A minibinder against a Pseudonocardia homeodomain-like protein

The binder covered a mostly helical surface of a homeodomain-like domain-containing protein from Pseudonocardia. This surface ran from a helix near the start of the target chain, across a patch bearing a tryptophan and an arginine, to a short loop.

Target sequence, possibly one domain of the protein: MADGDESERVADLARLIARDPESLSDDELVRLISTWGDLRRSAPENLGRAIAVLYRRDRLSWPEIGRRTGVPAMTAHDWARRYLSPGEDEAR

Starting binder sequence: SRELRRIQQDYDIAMSLLVVHHERAMDRLKAGDPGARAEIKRINREMVETIARTQRRRAAALS

Computed backbone of the complex, before any changes:
């Protein structure tokens, strides 16, 4: 019960995304848009610390992180920034 | 529980990355990239698989 609610919302998203949007009801479209938006808004928190760890550990440039992760380099940098010290932010 | 939190964290990371990849693939589709449509289908499939894997992990952790 406790943690299954979010999982059910995202399971619903996967089913909806696999279909042609024109085949979805209004209620289905609202759920798709809402759940997608929540994941998008959560991505900085969900990914930022992991990206910072990758940057520090492997001494990658931001373009290299972009290539490896598929997260655009500027986006990856922005999301990781809060988990880096000022000196780390200026690393190669 | 600890295990359930770990399962949730793995899921959150995987799905957030797939959302980012999906949005990039949509941009490529709008730009006329011929491989973009196939990539979107692959990403949708990976989302379904990630959800299914997470549900199995959760069920195992609760049994």
């Amino acid at each position: 019960m406790a943690d299954g609610d979010e999982s059910e919302r995202v399971a619903d998203l996967a089913r909806l995304i696999a279909r042609d949007p024109e085949s979805l009801s209004d209620d289905e479209l609202v759920r798709l848009i809402s759940t997608w938006g929540d994941l998008r808004r959560s991505a900085p928190e969900n990914l930022g610390r992991a990206i910072a760890v990758l940057y520090r550990r492997d001494r990658l440039s931001w373009p290299e992180i972009g290539r490896r992760t598929g997260v655009p380099a500027m986006t990856a940098h922005d999301w990781a920034r809060r988990y880096l010290s000022p000196g780390e932010d200026e690393a190669r | 529980s600890r295990e359930l939190r770990r399962i949730q964290q793995d899921y959150d990371i995987a799905m957030s990355l797939l959302v980012v990849h999906h949005e990039r693939a949509m941009d490529r589709l709008k730009a006329g990239d011929p491989g973009a449509r196939a990539e979107i289908k692959r990403i949708n499939r990976e989302m379904v698989e990630t959800i299914a894997r997470t549900q199995r992990r959760r069920a195992a952790a609760l049994s």

The 63-residue binder met the target with two helices. Every structure and binding effect described here was computed, and none was measured. Each mutant was made by editing the current lead, the best binder up to that point, and was compared with it.

Mutant 1. With L17→S, modelled binding dropped sharply. In the binder's first helix, L17 had only grazed target L47, T69 and V71, yet the serine mutant could not be placed reliably on the target. A small polar side chain may have left this largely nonpolar patch poorly covered, or made the helix less stable.

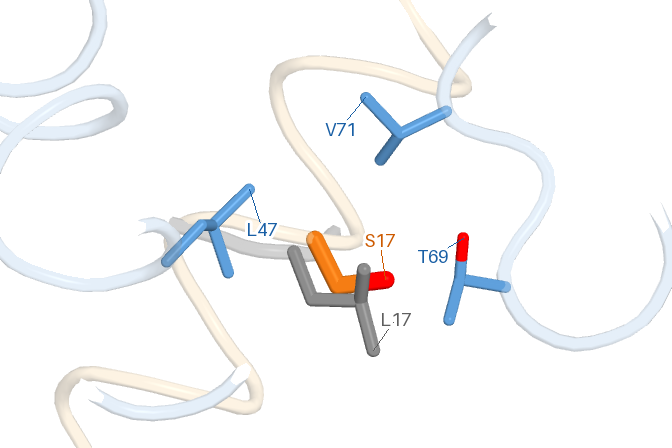
L17→S near target L47, T69 and V71, with the old side chain in gray, the new one in orange and target residues in blue. Throughout, dashed lines are the polar contacts of just the one model drawn; only those that persist from model to model count as bonds in the text.

Mutant 2. Under D12→A + L17→V + V19→F + R58→L, the predicted interface became much weaker, with no dependable binding geometry. Binder V19 had nestled against target W36, L39 and R40, and binder D12 against target N46, while the other two made only light contact. Phenylalanine may have been too large for the valine's site, but its effect was not isolated.

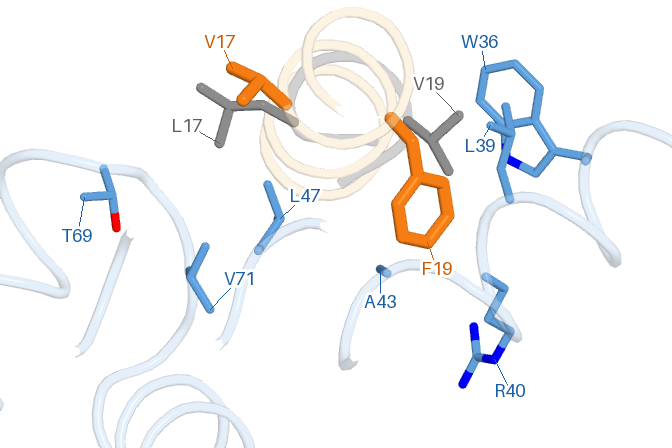
V19→F and L17→V with target W36, L39, R40, L47 and T69.

Mutant 3. The computed verdict on M15→Y was a probable loss in affinity. Methionine had rested on target V10, whereas tyrosine lay against target L39 and hydrogen-bonded to target N46. Binder L17 and R24 also gained packing, so the contacts did not readily explain the loss, although leaving target V10 may have contributed.

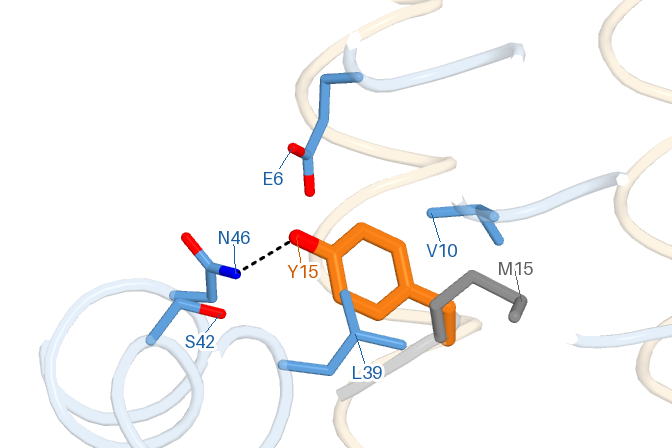
M15→Y with target V10, L39 and N46.

Mutant 4. In the calculation, E23→P + R24→S appeared to compromise binding severely, and no credible complex emerged. Binder E23 had formed a salt bridge with target R40 and a hydrogen bond to target W36. Binder R24 had reached the target loop at G70 and P72. Besides the loss of these side chains, proline probably distorted the first helix, since it lacks a backbone amide hydrogen.

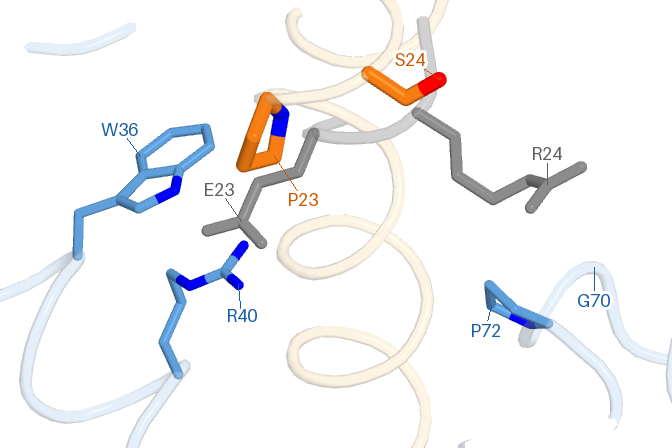
E23→P + R24→S with target W36, R40, G70 and P72.

Mutant 5. According to the prediction, Y11→F + V19→A + E23→D + V48→L bound worse than the current lead. Binder F11 and L48 preserved contact with target V10 and A14, respectively. Alanine at 19 kept target W36 but lost L39 and R40, and aspartate at 23 kept the salt bridge but no longer reached target W36. The two shortened side chains were plausible causes, though neither was tested alone.

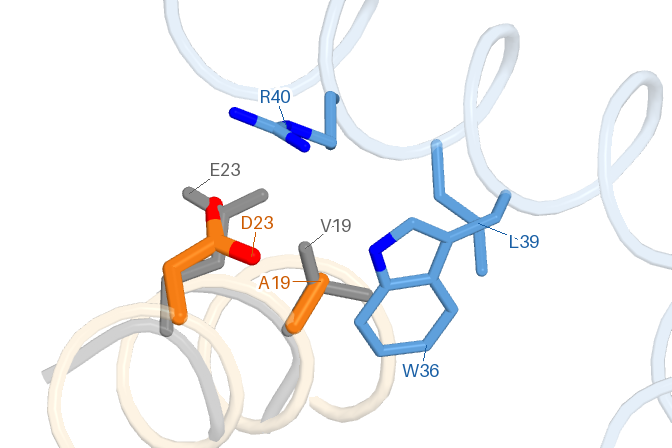
V19→A and E23→D with target W36, L39 and R40.

Mutant 6. The model estimated that L17→I left binding about the same, so the starting design remained the current lead. Like leucine, isoleucine just brushed target L47, T69 and V71. Set beside the serine result, this suggested that nonpolar bulk mattered more here than exact shape.

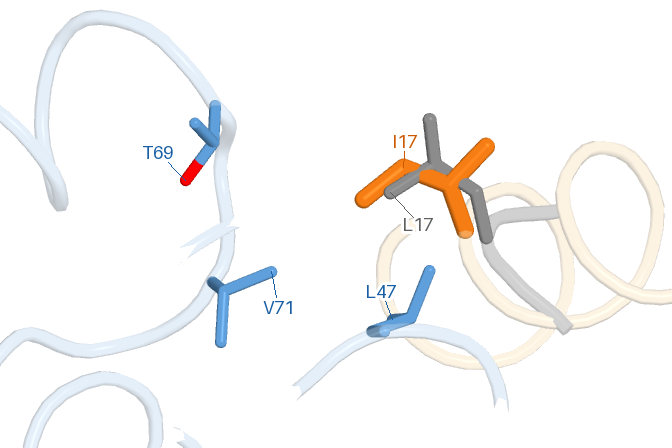
L17→I with target L47, T69 and V71.

Mutant 7. With Q55→L, modelled binding rose, and this mutant became the current lead. In the binder's second helix, glutamine had hardly reached target S7 and A11, while leucine settled against both and against target V10. Binder R58 also gained a hydrogen bond to the target's D3 backbone and contact with its E6. Leucine probably suited this helix face because its small, mostly nonpolar side chains left room for a hydrophobic partner.

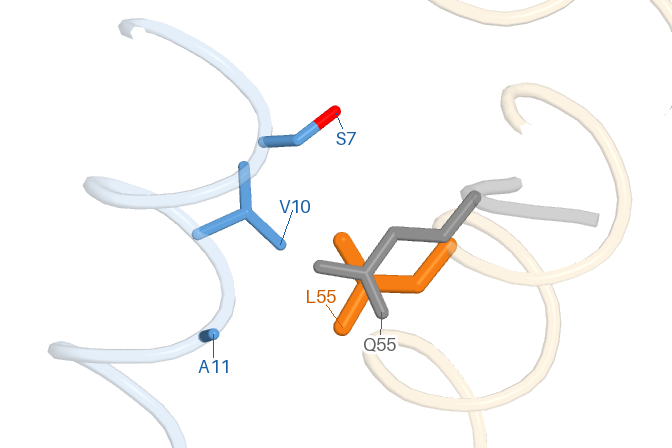
Q55→L with target S7, V10 and A11.

Mutant 8. Under D12→N + H21→R, the predicted interface became stronger, and both edits were carried forward. Position 12 lost its negative charge and eased away from target N46. Arginine at 21 stayed against target G70 but lacked histidine's hydrogen bond to the target's T69 backbone. Elsewhere, binder S16 gained a hydrogen bond to the target's L39 backbone, and binder L17 closed onto target T69. The benefit may have come from a reseating of the first helix, and could not be assigned to either edit.

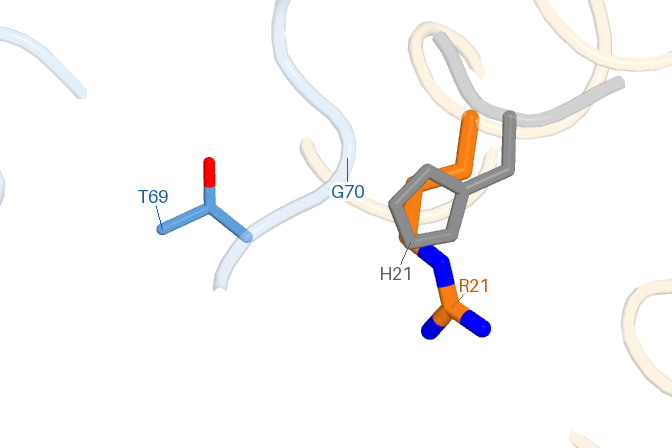
H21→R with target T69 and G70.

Mutant 9. The computed verdict on Y11→F + N44→L was probably no real difference, and the current lead stood. Phenylalanine kept the contact with target V10, suggesting that the tyrosine hydroxyl was dispensable. Position 44 traded a glancing contact with target I17 for packing against target W36, and binder R21 gained a hydrogen bond to the target's T69 backbone, without evident net benefit.

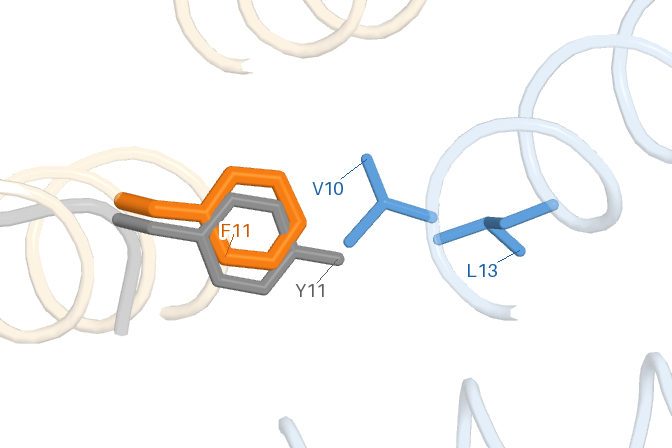
Y11→F with target V10 and L13.

Mutant 10. In the calculation, M26→A + P34→G + N44→L + A52→N appeared to boost binding, and all four edits entered the current lead. Binder L44 again met target W36 and binder R21 again bonded to the target's T69 backbone, while binder M47 lost target I17. Helix positions 26 and 52 and loop position 34 had no persistent target contact before or after. Because N44→L had also been in the preceding, neutral mutant, the contacts did not explain the gain.

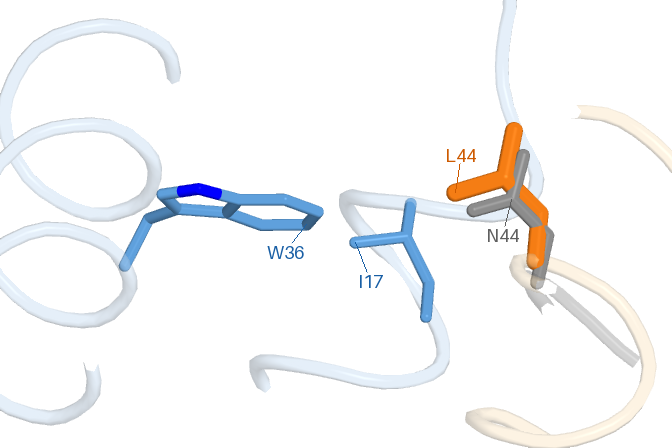
N44→L with target I17 and W36.

Mutant 11. With V19→L + E23→F + R24→F + L55→V, modelled binding fell steeply, and the binder's placement became uncertain. Phenylalanine could not replace the salt bridge from binder E23 to target R40, and a second ring replaced the arginine beside target P72. The side chain facing target W36 and L39 grew, while the one facing target V10 and A11 shrank. Any of these changes could have contributed.

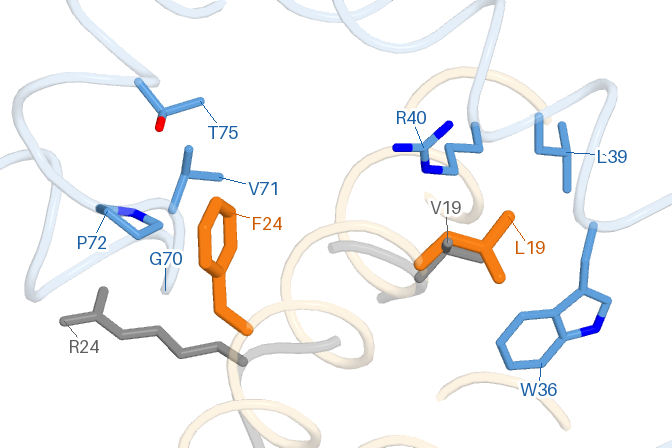
V19→L and R24→F with target W36, L39, R40 and P72.

Mutant 12. Under H22→Y, the predicted interface became weaker. Tyrosine lay against target W36 as histidine had, but binder L44 lost its contact with that tryptophan. A hydrogen bond from binder E23 to target W36 and contact between binder M47 and target I17 were gained but did not compensate. The larger ring may have disturbed the fit of its neighbours around the tryptophan.

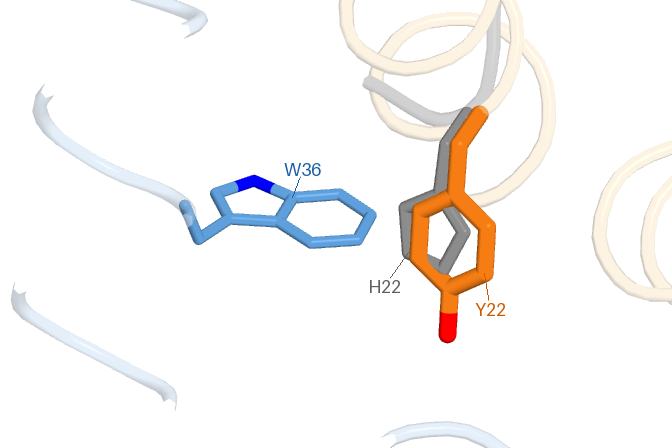
H22→Y with target W36.

Mutant 13. The computed verdict on V20→T + M47→L + L55→V + R58→N was a probable large loss in affinity, with no trustworthy bound arrangement. Threonine put a hydroxyl where binder V20 had met nonpolar target V71 and W79, and leucine replaced the flexible methionine against target W36. The shorter residues at 55 and 58 may have fallen short of the target helix carrying D3, S7 and V10. Their separate costs remained unknown.

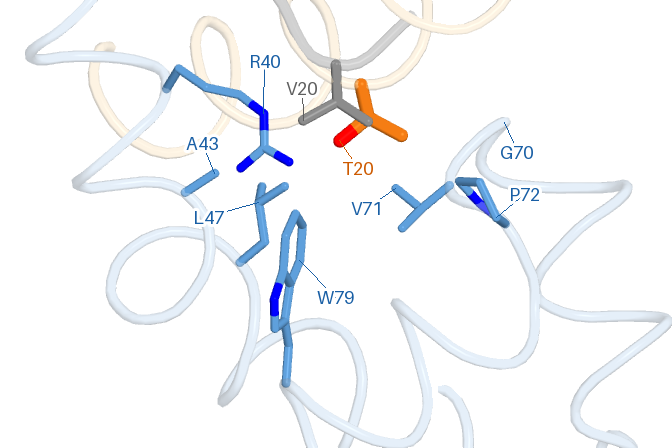
V20→T, overlaid on the earlier design's pose, with target L47, V71 and W79.

Mutant 14. In the calculation, Y11→R + R21→N appeared to compromise binding badly. Binder R11 kept contact with target V10 and added a salt bridge to target E6 and a hydrogen bond to target S7. Binder N21 retained the bond to the target's T69 backbone. However, binder Q8 lost its packing against target E6, binder S16 its bond to target L39, and binder L55 its contact with target V10. The new polar contacts, which must compete with water, may have been worth less than those lost.

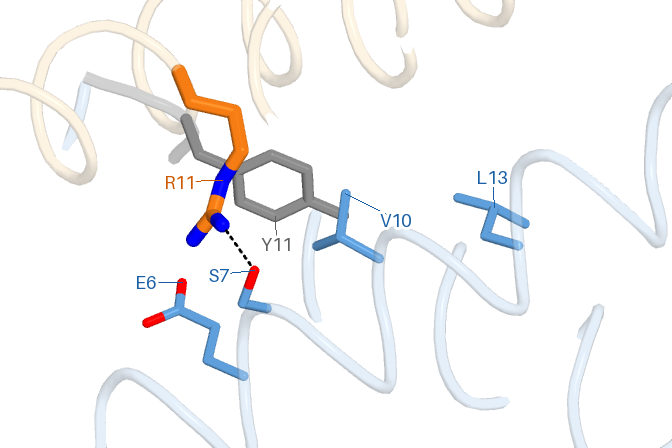
Y11→R with target E6, S7, V10 and L13.

Mutant 15. According to the prediction, L17→I + H22→K + L55→E + R58→L bound far worse than the current lead and had no well-defined position on the target. L17→I had been neutral alone in an earlier lead, which pointed toward the other edits. Lysine removed the ring beside target W36, glutamate brought a charge to the site facing target V10 and A11, and leucine could not make arginine's hydrogen bonds to target D3 and S7.

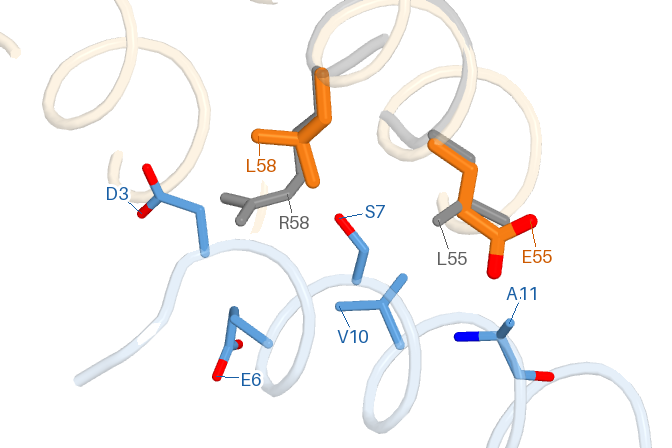
L55→E and R58→L, overlaid on the earlier design's pose, with target D3, E6, S7, V10 and A11.

Mutant 16. The model estimated that V20→L + E23→M + M47→K + I51→T greatly diminished binding, and it gave no reliable complex. The edits enlarged the side chain against target V71 and W79, removed the salt bridge to target R40, and introduced a charge beside target W36. Threonine also replaced the isoleucine that had covered target V10, L13 and A14. Both binder helices probably matched the target less well, but no single edit could be blamed.

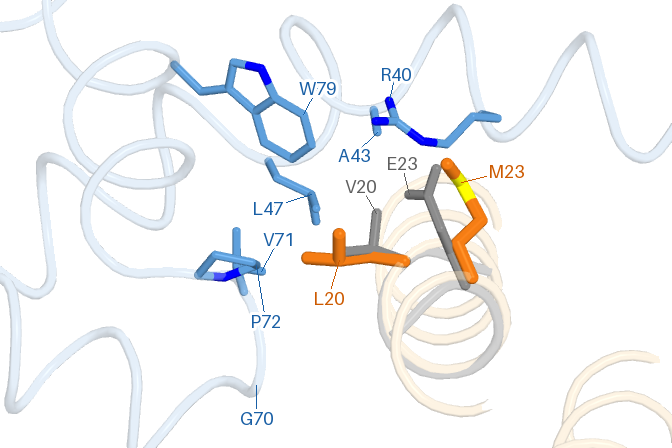
V20→L and E23→M, overlaid on the earlier design's pose, with target R40, V71 and W79.

Mutant 17. With R24→A + K30→R, modelled binding held roughly steady, and the edits were not kept. Alanine gave up the contact with target P72 and only skimmed target G70, while position 30 made no lasting contact either way. Binder I13 gained target N46, and binder R21 exchanged its bond to target T69 for packing against target G70. The arginine at 24 thus seemed dispensable, making proline the likelier cause of the loss in mutant 4.

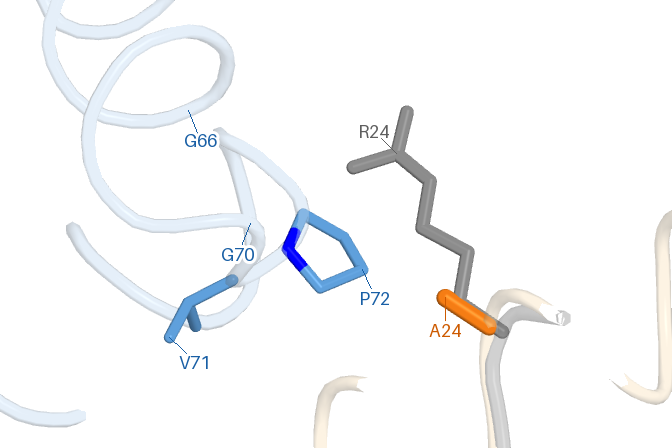
R24→A with target G70, V71 and P72.

Mutant 18. Under L55→N, the predicted interface became much weaker. Asparagine made only faint contact with target S7, V10 and A11, and binder R58 lost its hydrogen bonds to target D3 and S7. New contacts elsewhere, with target G70 and I17, did not make up the difference. Mirroring Q55→L, this single edit suggested that leucine both covered the nonpolar patch and helped hold binder R58 in place.

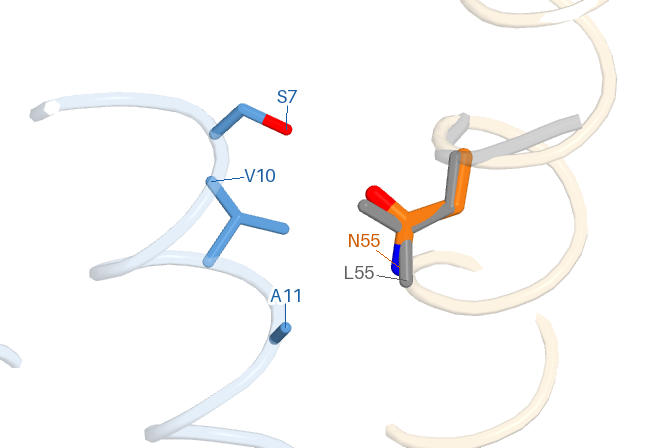
L55→N with target S7, V10 and A11.

The best design overall was mutant 10, predicted to bind far better than the start, with a confidently modelled interface. It carried D12→N + H21→R + M26→A + P34→G + N44→L + A52→N + Q55→L.

Final binder sequence: SRELRRIQQDYNIAMSLLVVRHERAADRLKAGDGGARAEIKRILREMVETINRTLRRRAAALS

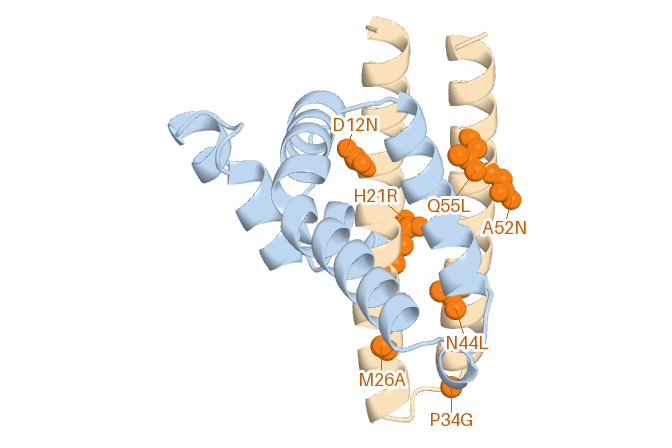
The final complex, with the target in pale blue, the binder in pale orange and side chains that differ from the start as orange spheres.

On the binder's second helix, the predictions most clearly favored leucine at 55, against target S7, V10 and A11. In the final model it was flanked by binder I51, covering target V10, L13 and A14, and binder R58, hydrogen-bonding to target D3 and S7, though neither was tested alone. Binder L44 and M47 gave target W36 nonpolar neighbours.

On the first helix, single edits favored leucine or isoleucine at 17, methionine over tyrosine at 15, and histidine over tyrosine at 22, beside target W36. Combined edits gave less direct support for an aromatic ring at 11 against target V10, compact valines at 19 and 20 against target W36 and W79 respectively, and glutamate at 23 to pair with target R40. Asparagine at 12 and arginine at 21 were favored together, and binder S16 supplied hydrogen bonds to target L39 and N46.

The predictions argued against small polar residues at 17 or 55 and, less directly, against proline within the first helix or charges facing the target's nonpolar patches. They favored preserving close hydrophobic fit, since an added hydrogen bond or salt bridge was no guarantee of better predicted binding.